# Nanobody variants against a DUF2171 domain-containing protein

The target was a DUF2171 domain-containing protein from Alphaproteobacteria.

Target sequence: MVDFAKIKKNAEIIGADGVHVGTVDQIEPHRIRLKKEGTAPRQNHYISVGLIADIENGTVRLSANADVAVTLED

Starting nanobody (VHH), numbered sequentially along the chain: QVQLVESGGGLVQAGGSLRLSCAASGATFNLIAMTWFRQAPGKEREFVAAVEVDNGLTTYLPSVKGRFTISRDNAKNTVYLQMSSLKPEDTAVYYCGGITRNPYNARRGILYWGQGTQVTVSS

Modelled complex:
């Protein structure tokens, strides 16, 4: 069982394939809020905690490849 | 373009089981993943499960892990959601989703989804 309490602000999020997905801004009970990147619209982006496979030395690894995970962002 | 048609929803008693099906048609050669979402009345749509086409990787919402199983028929571009140990809180419209490659953006795919199928779990 992954210990979500170990996820820290500014942690990198990578897909199962190791490709960058985003950076943690805040942990919510059922989802991770991602930091806003660039000049894109100011909507918050979230990833379900169900996609978290492991926390590896402070990096959040997802159970899906990055292109799939990014597509599933809220 | 990919079209998705869900089936298999219905009314079931708590503790029961139900199997949802979703058939994809159209430009299915571009599919990289198939997924299920659900939306209960008054709530936001939430991710339930996904399976990747090439590698079979699966991902589940924590509250359904161990109770729901997503699977895909490789030959038919059909995804299933086997739901077991159903609870009243699983009541929702369930939407099938398909993710295709995006030729204009390698970082993310294009998400298509169907019209949904109602699942009602009575106590």
């Amino acid at each position: 069982m992954v210990d979500f309490a170990k996820i820290k602000k500014n942690a990198e999020i990578i897909g199962a394939d190791g490709v960058h997905v985003g950076t943690v801004d805040q942990i919510e009970p059922h989802r991770i809020r991602l930091k806003k990147e660039g000049t894109a619209p100011r909507q918050n982006h979230y990833i379900s905690v169900g996609l978290i496979a492991d926390i590896e030395n402070g990096t959040v690894r997802l159970s899906a490849n990055a292109d799939v995970a990014v597509t599933l962002e809220d | 373009q990919v079209q998705l048609v869900e089936s298999g929803g219905g009314l079931v008693q708590a503790g029961g089981s139900l199997r949802l099906s979703c058939a994809a048609s159209g430009a299915t050669f571009n599919l990289i993943a198939m997924t299920w979402f659900r939306q209960a009345p008054g709530k936001e749509r939430e991710f339930v499960a996904a399976v990747e086409v090439d590698n079979g990787l699966t991902t589940y919402l924590p509250s359904v892990k161990g109770r729901f199983t997503i699977s895909r028929d490789n030959a038919k571009n059909t995804v299933y959601l086997q739901m077991s140990s159903l609870k009243p809180e699983d009541t929702a419209v369930y939407y099938c989703g398909g993710i295709t490659r995006n030729p204009y953006n390698a970082r993310r795919g294009i998400l298509y989804w169907g019209q949904g199928t109602q699942v009602t779990v009575s106590s």

All structures and outcomes below are computed predictions, and none has been checked by experiment.

## 1. G109K

G109K, in CDR3, scored far below the starting design. The original glycine had hydrogen-bonded through its backbone to T71, in a helix of the target. With lysine, the nanobody could no longer be placed on the target with confidence. A long, charged side chain may not fit where the backbone runs so close to the helix, although the uncertain structure could not confirm this. The starting design remained the running best.

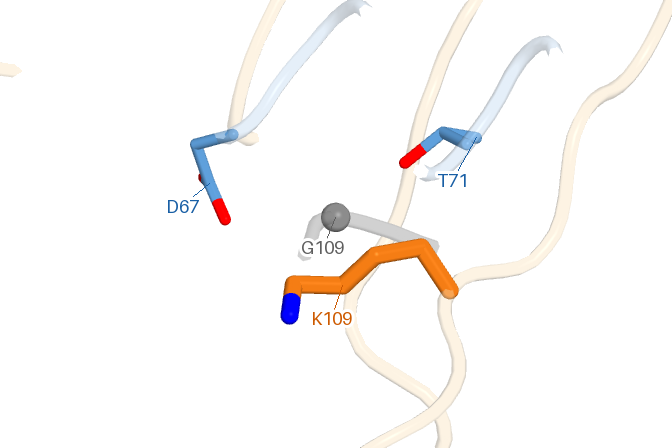
G109K near target D67 and T71, with the old side chain in gray, the new one in orange and target residues in blue. Only one of the repeated predictions is pictured each time, with dashes for its possible hydrogen bonds; only those that persist from model to model count as bonds in the text.

## 2. A50L

The CDR2 change A50L scored above the starting design and became the running best. Alanine had only grazed target L72, whereas leucine rested against target V68. Binder I99 also gained contact with V68, and binder L111 with L72. In exchange, binder T35 lost its packing against L72, and binder R107 lost a hydrogen bond to the backbone of target V21. The larger nonpolar side chain probably filled space beside the hydrophobic face of the target helix.

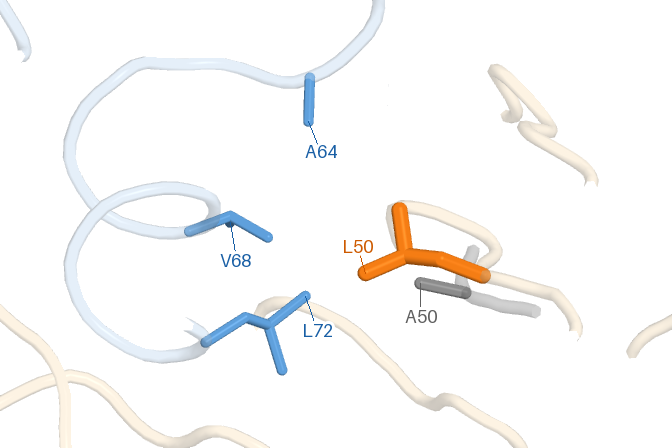
A50L with target A64, V68 and L72.

## 3. R107N

With R107N in CDR3, the design scored far below the running best, and the change was dropped. Arginine had made only faint contact with target A66, D67 and V70, and asparagine did the same while also brushing target V19. Binder G109 gained a backbone-to-backbone hydrogen bond with D67, and binder L111 came away from target L72. These small shifts did not account for so large a fall. Arginine's positive charge may have suited the neighborhood of the acidic D67.

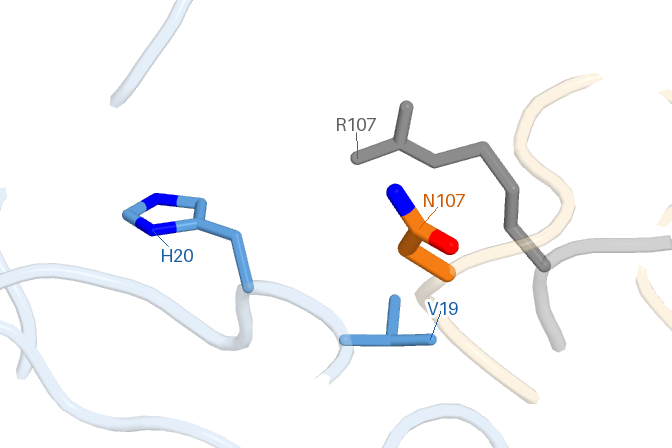
R107N with target V19 and H20.

## 4. E52D

E52D, in CDR2, scored about level with the running best and was not kept. Glutamate had lain against A64 and N65 in a target loop, hydrogen-bonding to the N65 backbone. The shorter aspartate retained that bond and the A64 contact, but not the packing against N65. Nearby, binder N55 gained a hydrogen bond to N65, and binder T59 switched its hydrogen bond from target S63 to the backbone of target G50. Either acid seemed able to serve this loop.

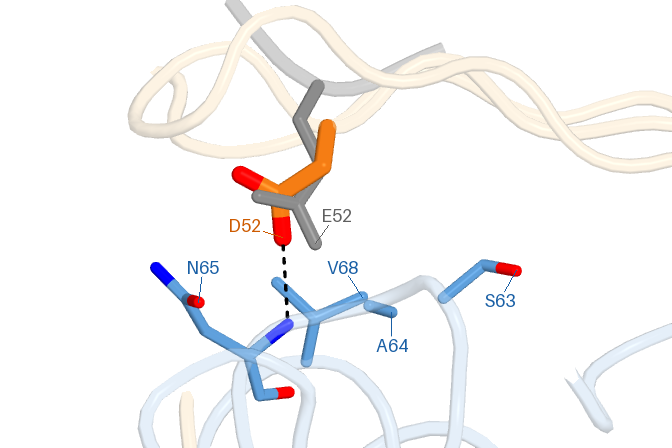
E52D with target S63, A64, N65 and V68.

## 5. A106I

Making A106I in CDR3 left the score about where the running best had it. Alanine and isoleucine both merely skimmed target D67, so the extra hydrophobic bulk apparently found no surface to cover. Alanine stayed.

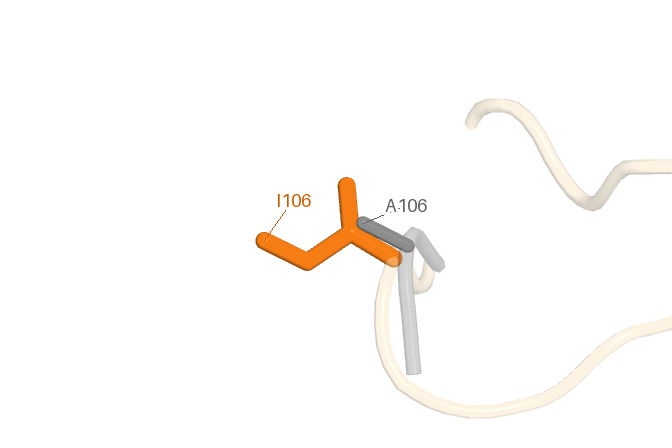
A106I, with no target residue near enough to be drawn.

## 6. A106P

A106P also scored on a par with the running best and was set aside. Proline had the same marginal contact with target D67 as alanine. Its ring restricts the backbone, but the loop seemed to accept that restriction without benefiting from it.

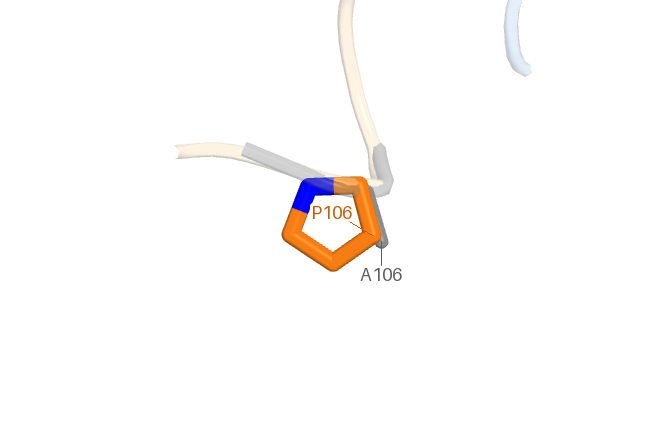
A106P, with no target residue within drawing range.

## 7. L50A/R101K

The pair L50A/R101K, in CDR2 and CDR3, scored below the running best and was discarded. Returning to alanine removed the contact between binder position 50 and target V68, while neither arginine nor lysine at 101 engaged the target consistently. Binder I99 lost V68 and binder L111 lost target L72, reversing gains seen with A50L. Binder F47 traded contact with target G50 for L72. Given variant 2, losing the leucine was the likelier cause, though R101K was not tested alone.

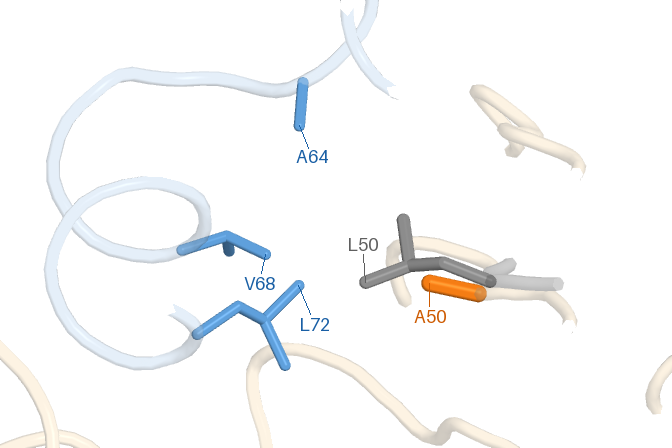
The L50A change with target A64, V68 and L72.

## 8. T59A/I99V

T59A/I99V, again spanning CDR2 and CDR3, scored above the running best and replaced it, giving A50L/T59A/I99V. Threonine 59 had sat against target L51 and S63 and hydrogen-bonded to S63, whereas alanine kept only the L51 contact. Isoleucine 99 had reached target V68, T71 and L72, but valine met just T71.

The design thus improved while both positions gave up contacts. Smaller side chains may have let the surfaces settle together more comfortably, but this variant alone could not show which change mattered.

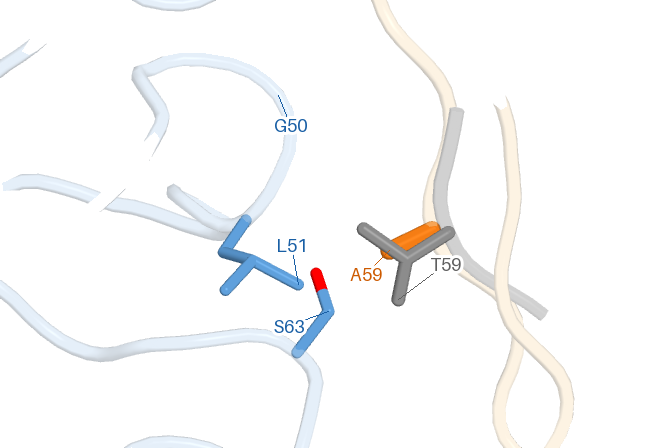
The T59A change with target G50, L51 and S63.

## 9. G109A/I110D

Together, the CDR3 changes G109A/I110D scored much like the running best, and neither was carried forward. Alanine 109 preserved glycine's backbone hydrogen bond to target T71 and added packing against that residue. At 110, isoleucine and aspartate both had only glancing contact with T71. Set beside G109K, this suggested room at 109 for a methyl group but not for lysine, although opposing effects within the pair could not be excluded.

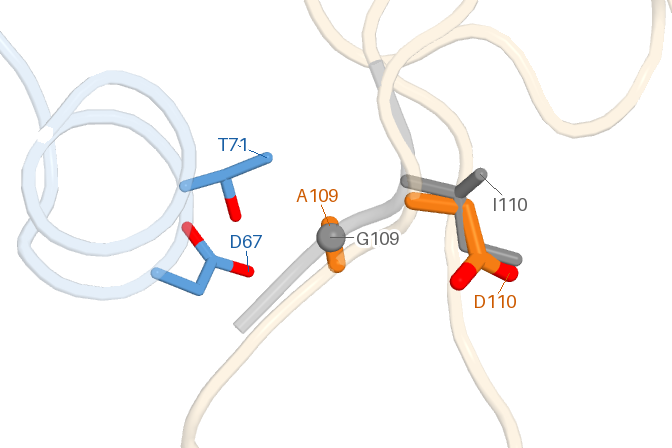
G109A/I110D with target D67 and T71.

## 10. T35Y

The CDR1 variant T35Y scored far below the running best and was rejected. Threonine had only just reached target L72. Tyrosine pressed against target V70 and hydrogen-bonded to the backbone of V68 and V70, and the nanobody shifted on the target.

Binder F47 exchanged its packing against target S48 for a backbone hydrogen bond, binder E52 lost target A64, and binder A59 lost target L51. New contacts from binder E44 to target R31 and from binder L50 to A64 did not compensate. The aromatic ring was probably too large for this site, making its own bonds at the cost of the wider fit.

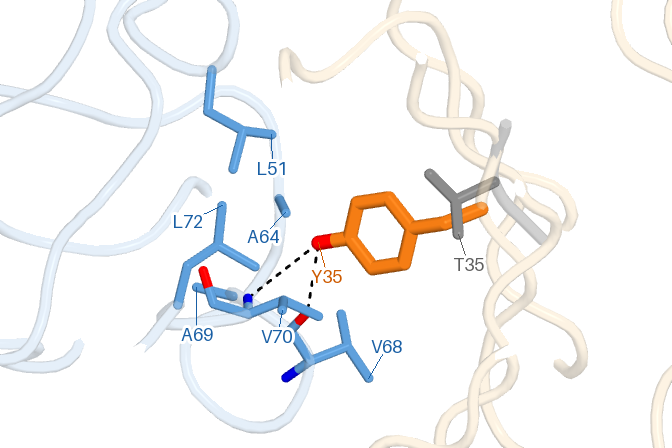
T35Y with target L51, A64, V68, A69, V70 and L72.

## 11. T100V

T100V, in CDR3, scored above the running best and was adopted, giving A50L/T59A/I99V/T100V. Neither threonine nor valine held a stable contact with the target, so the interface did not explain the gain. Valine has nearly the shape of threonine, with a methyl in place of the hydroxyl. It may have improved the nanobody's own packing or supported the conformation of CDR3.

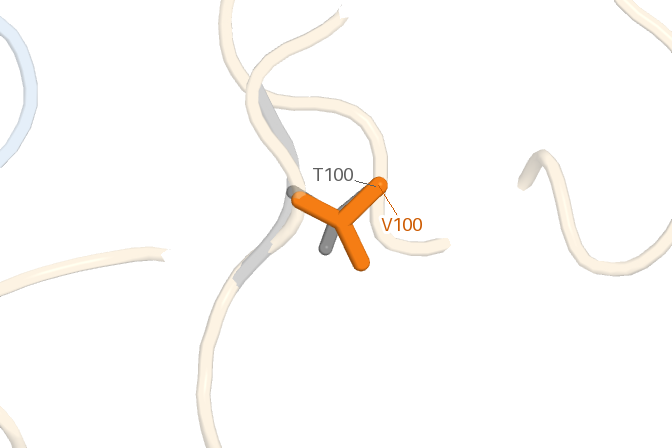
T100V, with no target residue close enough to appear.

## 12. M34Y

M34Y in CDR1 scored neither clearly above nor below the running best, so methionine was retained. Neither residue had lasting contact with the target, although binder F37 lost its packing against target L72. Position 34 usually points into the core of a nanobody, which could explain why a large ring here had so much less effect than one at position 35.

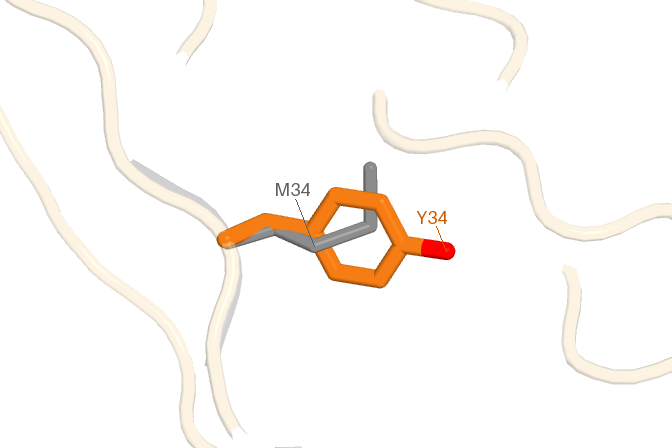
M34Y, with no target residue nearby to draw.

## 13. I32S

The score for I32S, also in CDR1, roughly matched that of the running best. Isoleucine had leaned on target V68, and the small, polar serine hardly reached it. Binder V99 picked up contact with V68, which may have offset the loss. The change was not kept.

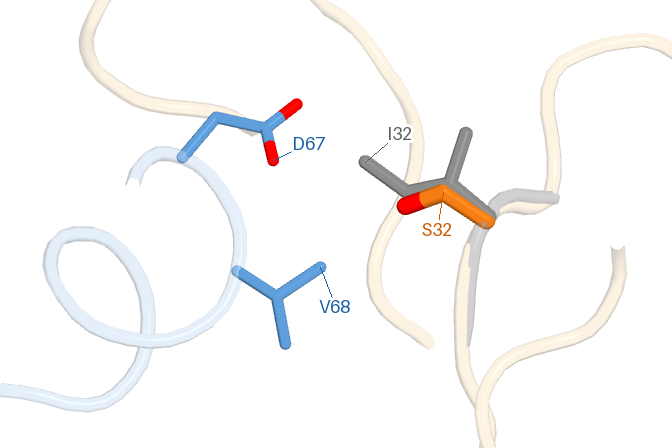
I32S with target D67 and V68.

## 14. A59T

Restoring the original CDR2 threonine with A59T scored far below the running best, and alanine stayed. Both residues contacted target L51, and threonine also recovered the hydrogen bond to target S63. That bond evidently did not pay for the larger, branched side chain, perhaps because the space between L51 and S63 was tight. This single reversal pointed to T59A as the useful part of variant 8.

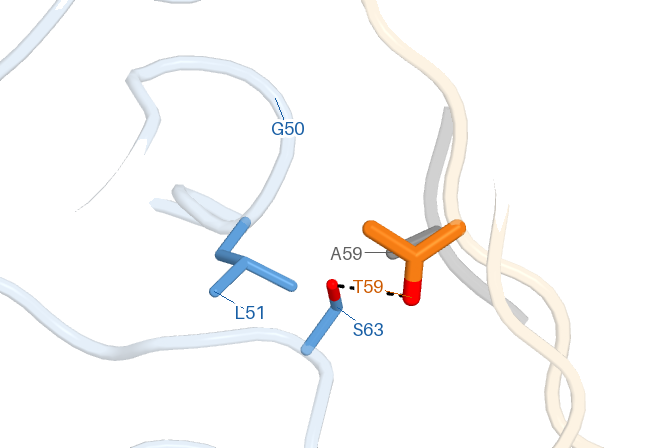
A59T with target G50, L51 and S63.

## 15. A106R

A106R scored about even with the running best and was not taken up. Like alanine, arginine only brushed target D67, and no salt bridge appeared despite their opposite charges. With isoleucine, proline and arginine all tolerated, this CDR3 position probably faced mostly into solvent.

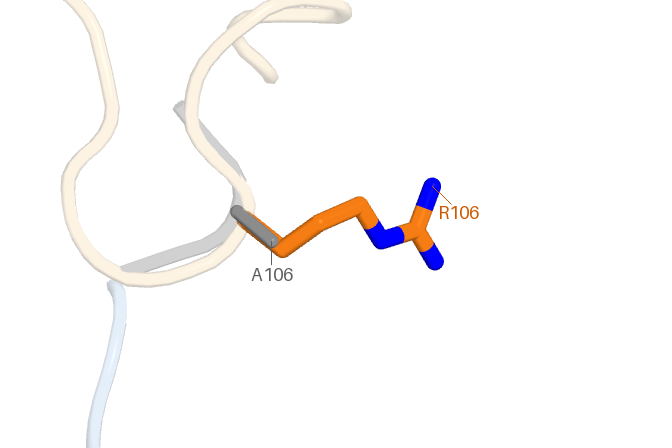
A106R, with no target residue lying close enough to be shown.

## 16. A59L

With A59L, the design scored far below the running best, which again kept its alanine. Leucine extended the contact from target L51 to S63, and binder L57 also met S63. Binder E52, however, lost a hydrogen bond to target N65 along with its packing against that residue. Since both polar threonine and nonpolar leucine fared badly at 59, size was the likely problem. Leucine may have pushed CDR2 out of its preferred position along the target loop.

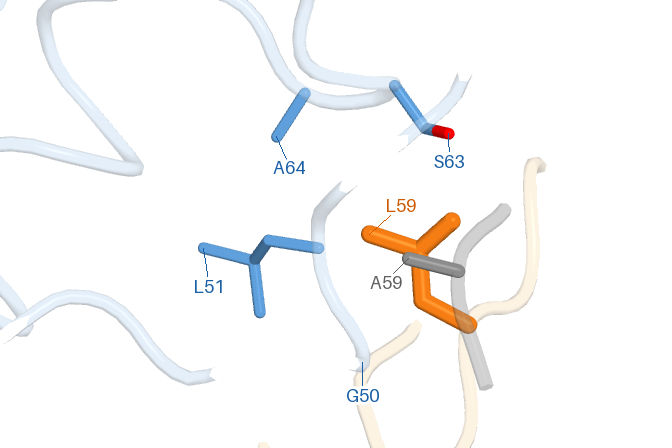
A59L with target G50, L51, S63 and A64.

## 17. N55D

N55D, in CDR2, scored essentially the same as the running best and was left out. Asparagine had been in slight contact with target N65, and aspartate formed a hydrogen bond to it. Binder L50 also gained contact with target A64. An exposed hydrogen bond competes with water, which may be why this one brought no clear benefit.

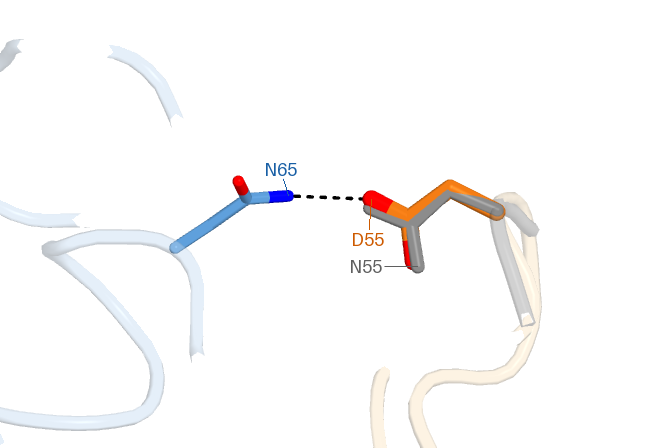
N55D with target N65.

## 18. V99I

The CDR3 reversal V99I scored close to the running best, so valine remained. Valine had contacted target T71, and isoleucine added V68 and L72, while binder L111 lost L72. Packing along the helix seemed to be redistributed rather than improved. Either branched hydrophobic residue served at 99, further supporting T59A as the source of the gain in variant 8.

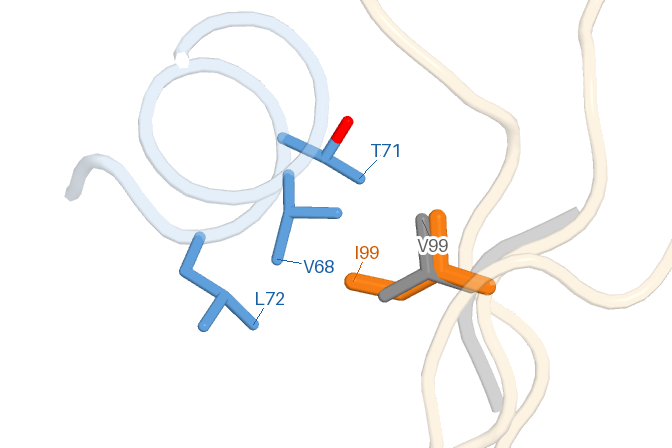
V99I with target V68, T71 and L72.

## 19. I32D/V99R

I32D/V99R, in CDR1 and CDR3, scored far below the running best and was discarded. Aspartate 32 gave up isoleucine's contact with target V68. Where valine 99 had met only target T71, arginine lay against V68 and T71 and hydrogen-bonded to T71 and the backbone of target D67. Binder R107 gained a hydrogen bond to the backbone of target H20.

Meanwhile, binder R108 lost its packing against target V70 and its hydrogen bond to that residue's backbone, and binder E52 lost a hydrogen bond to target N65. Placing charges beside the hydrophobic V68 may have been costly, as may arginine's bulk, but neither change was tested alone.

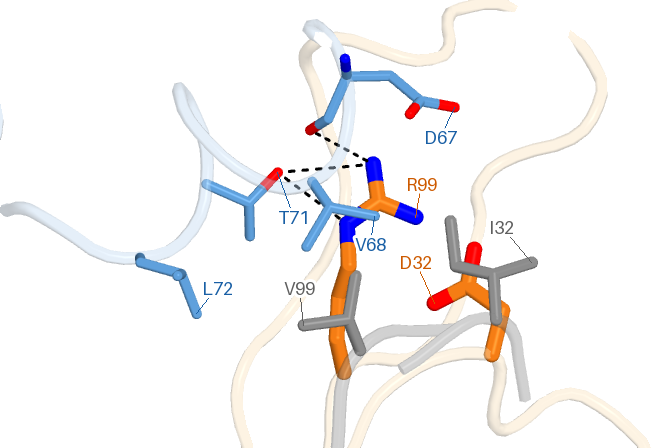
I32D/V99R with target D67, V68, T71 and L72.

## The final design and what the target favors

The best design overall was variant 11, carrying A50L/T59A/I99V/T100V. It scored far above the starting design, and its interface was predicted with confidence.

Final sequence: QVQLVESGGGLVQAGGSLRLSCAASGATFNLIAMTWFRQAPGKEREFVALVEVDNGLTAYLPSVKGRFTISRDNAKNTVYLQMSSLKPEDTAVYYCGGVVRNPYNARRGILYWGQGTQVTVSS

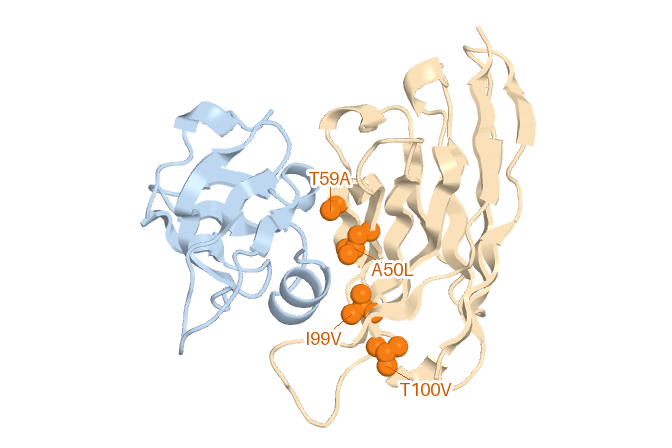
The whole final complex, with the target in pale blue, the binder in pale orange and the side chains that differ from the start as orange spheres.

The predictions favored nonpolar side chains of moderate size along the target helix bearing V68, T71 and L72. Binder I32 and A33 covered V68, V99 met T71, and F37 and L111 met L72. Leucine was preferred to alanine at binder position 50, although its direct contact with V68 was not prominent in the final model. Valine or isoleucine suited 99, and valine was preferred to threonine at 100 without contacting the target.

A second patch, around target S48 to L51, was covered by binder F47, A59 and P62, with P62 also reaching target F4. Here the predictions strongly favored a small residue at 59, even at the price of a hydrogen bond.

Polar contacts completed the modelled interface. Binder E44 formed a salt bridge with target R31, and an acid at binder position 52 held target N65. Binder R108 hydrogen-bonded to the backbone of target V70 and T71, and G109 bonded through its own backbone to T71. Arginine was much preferred to asparagine at 107, for reasons the contacts left unclear, while 106 accepted every residue tried.

The predictions argued against tyrosine at binder position 35, threonine or leucine at 59, lysine at 109, and charged residues at 32 and 99 together. Against this target, they favored a close, uncrowded fit over added bulk or extra hydrogen bonds.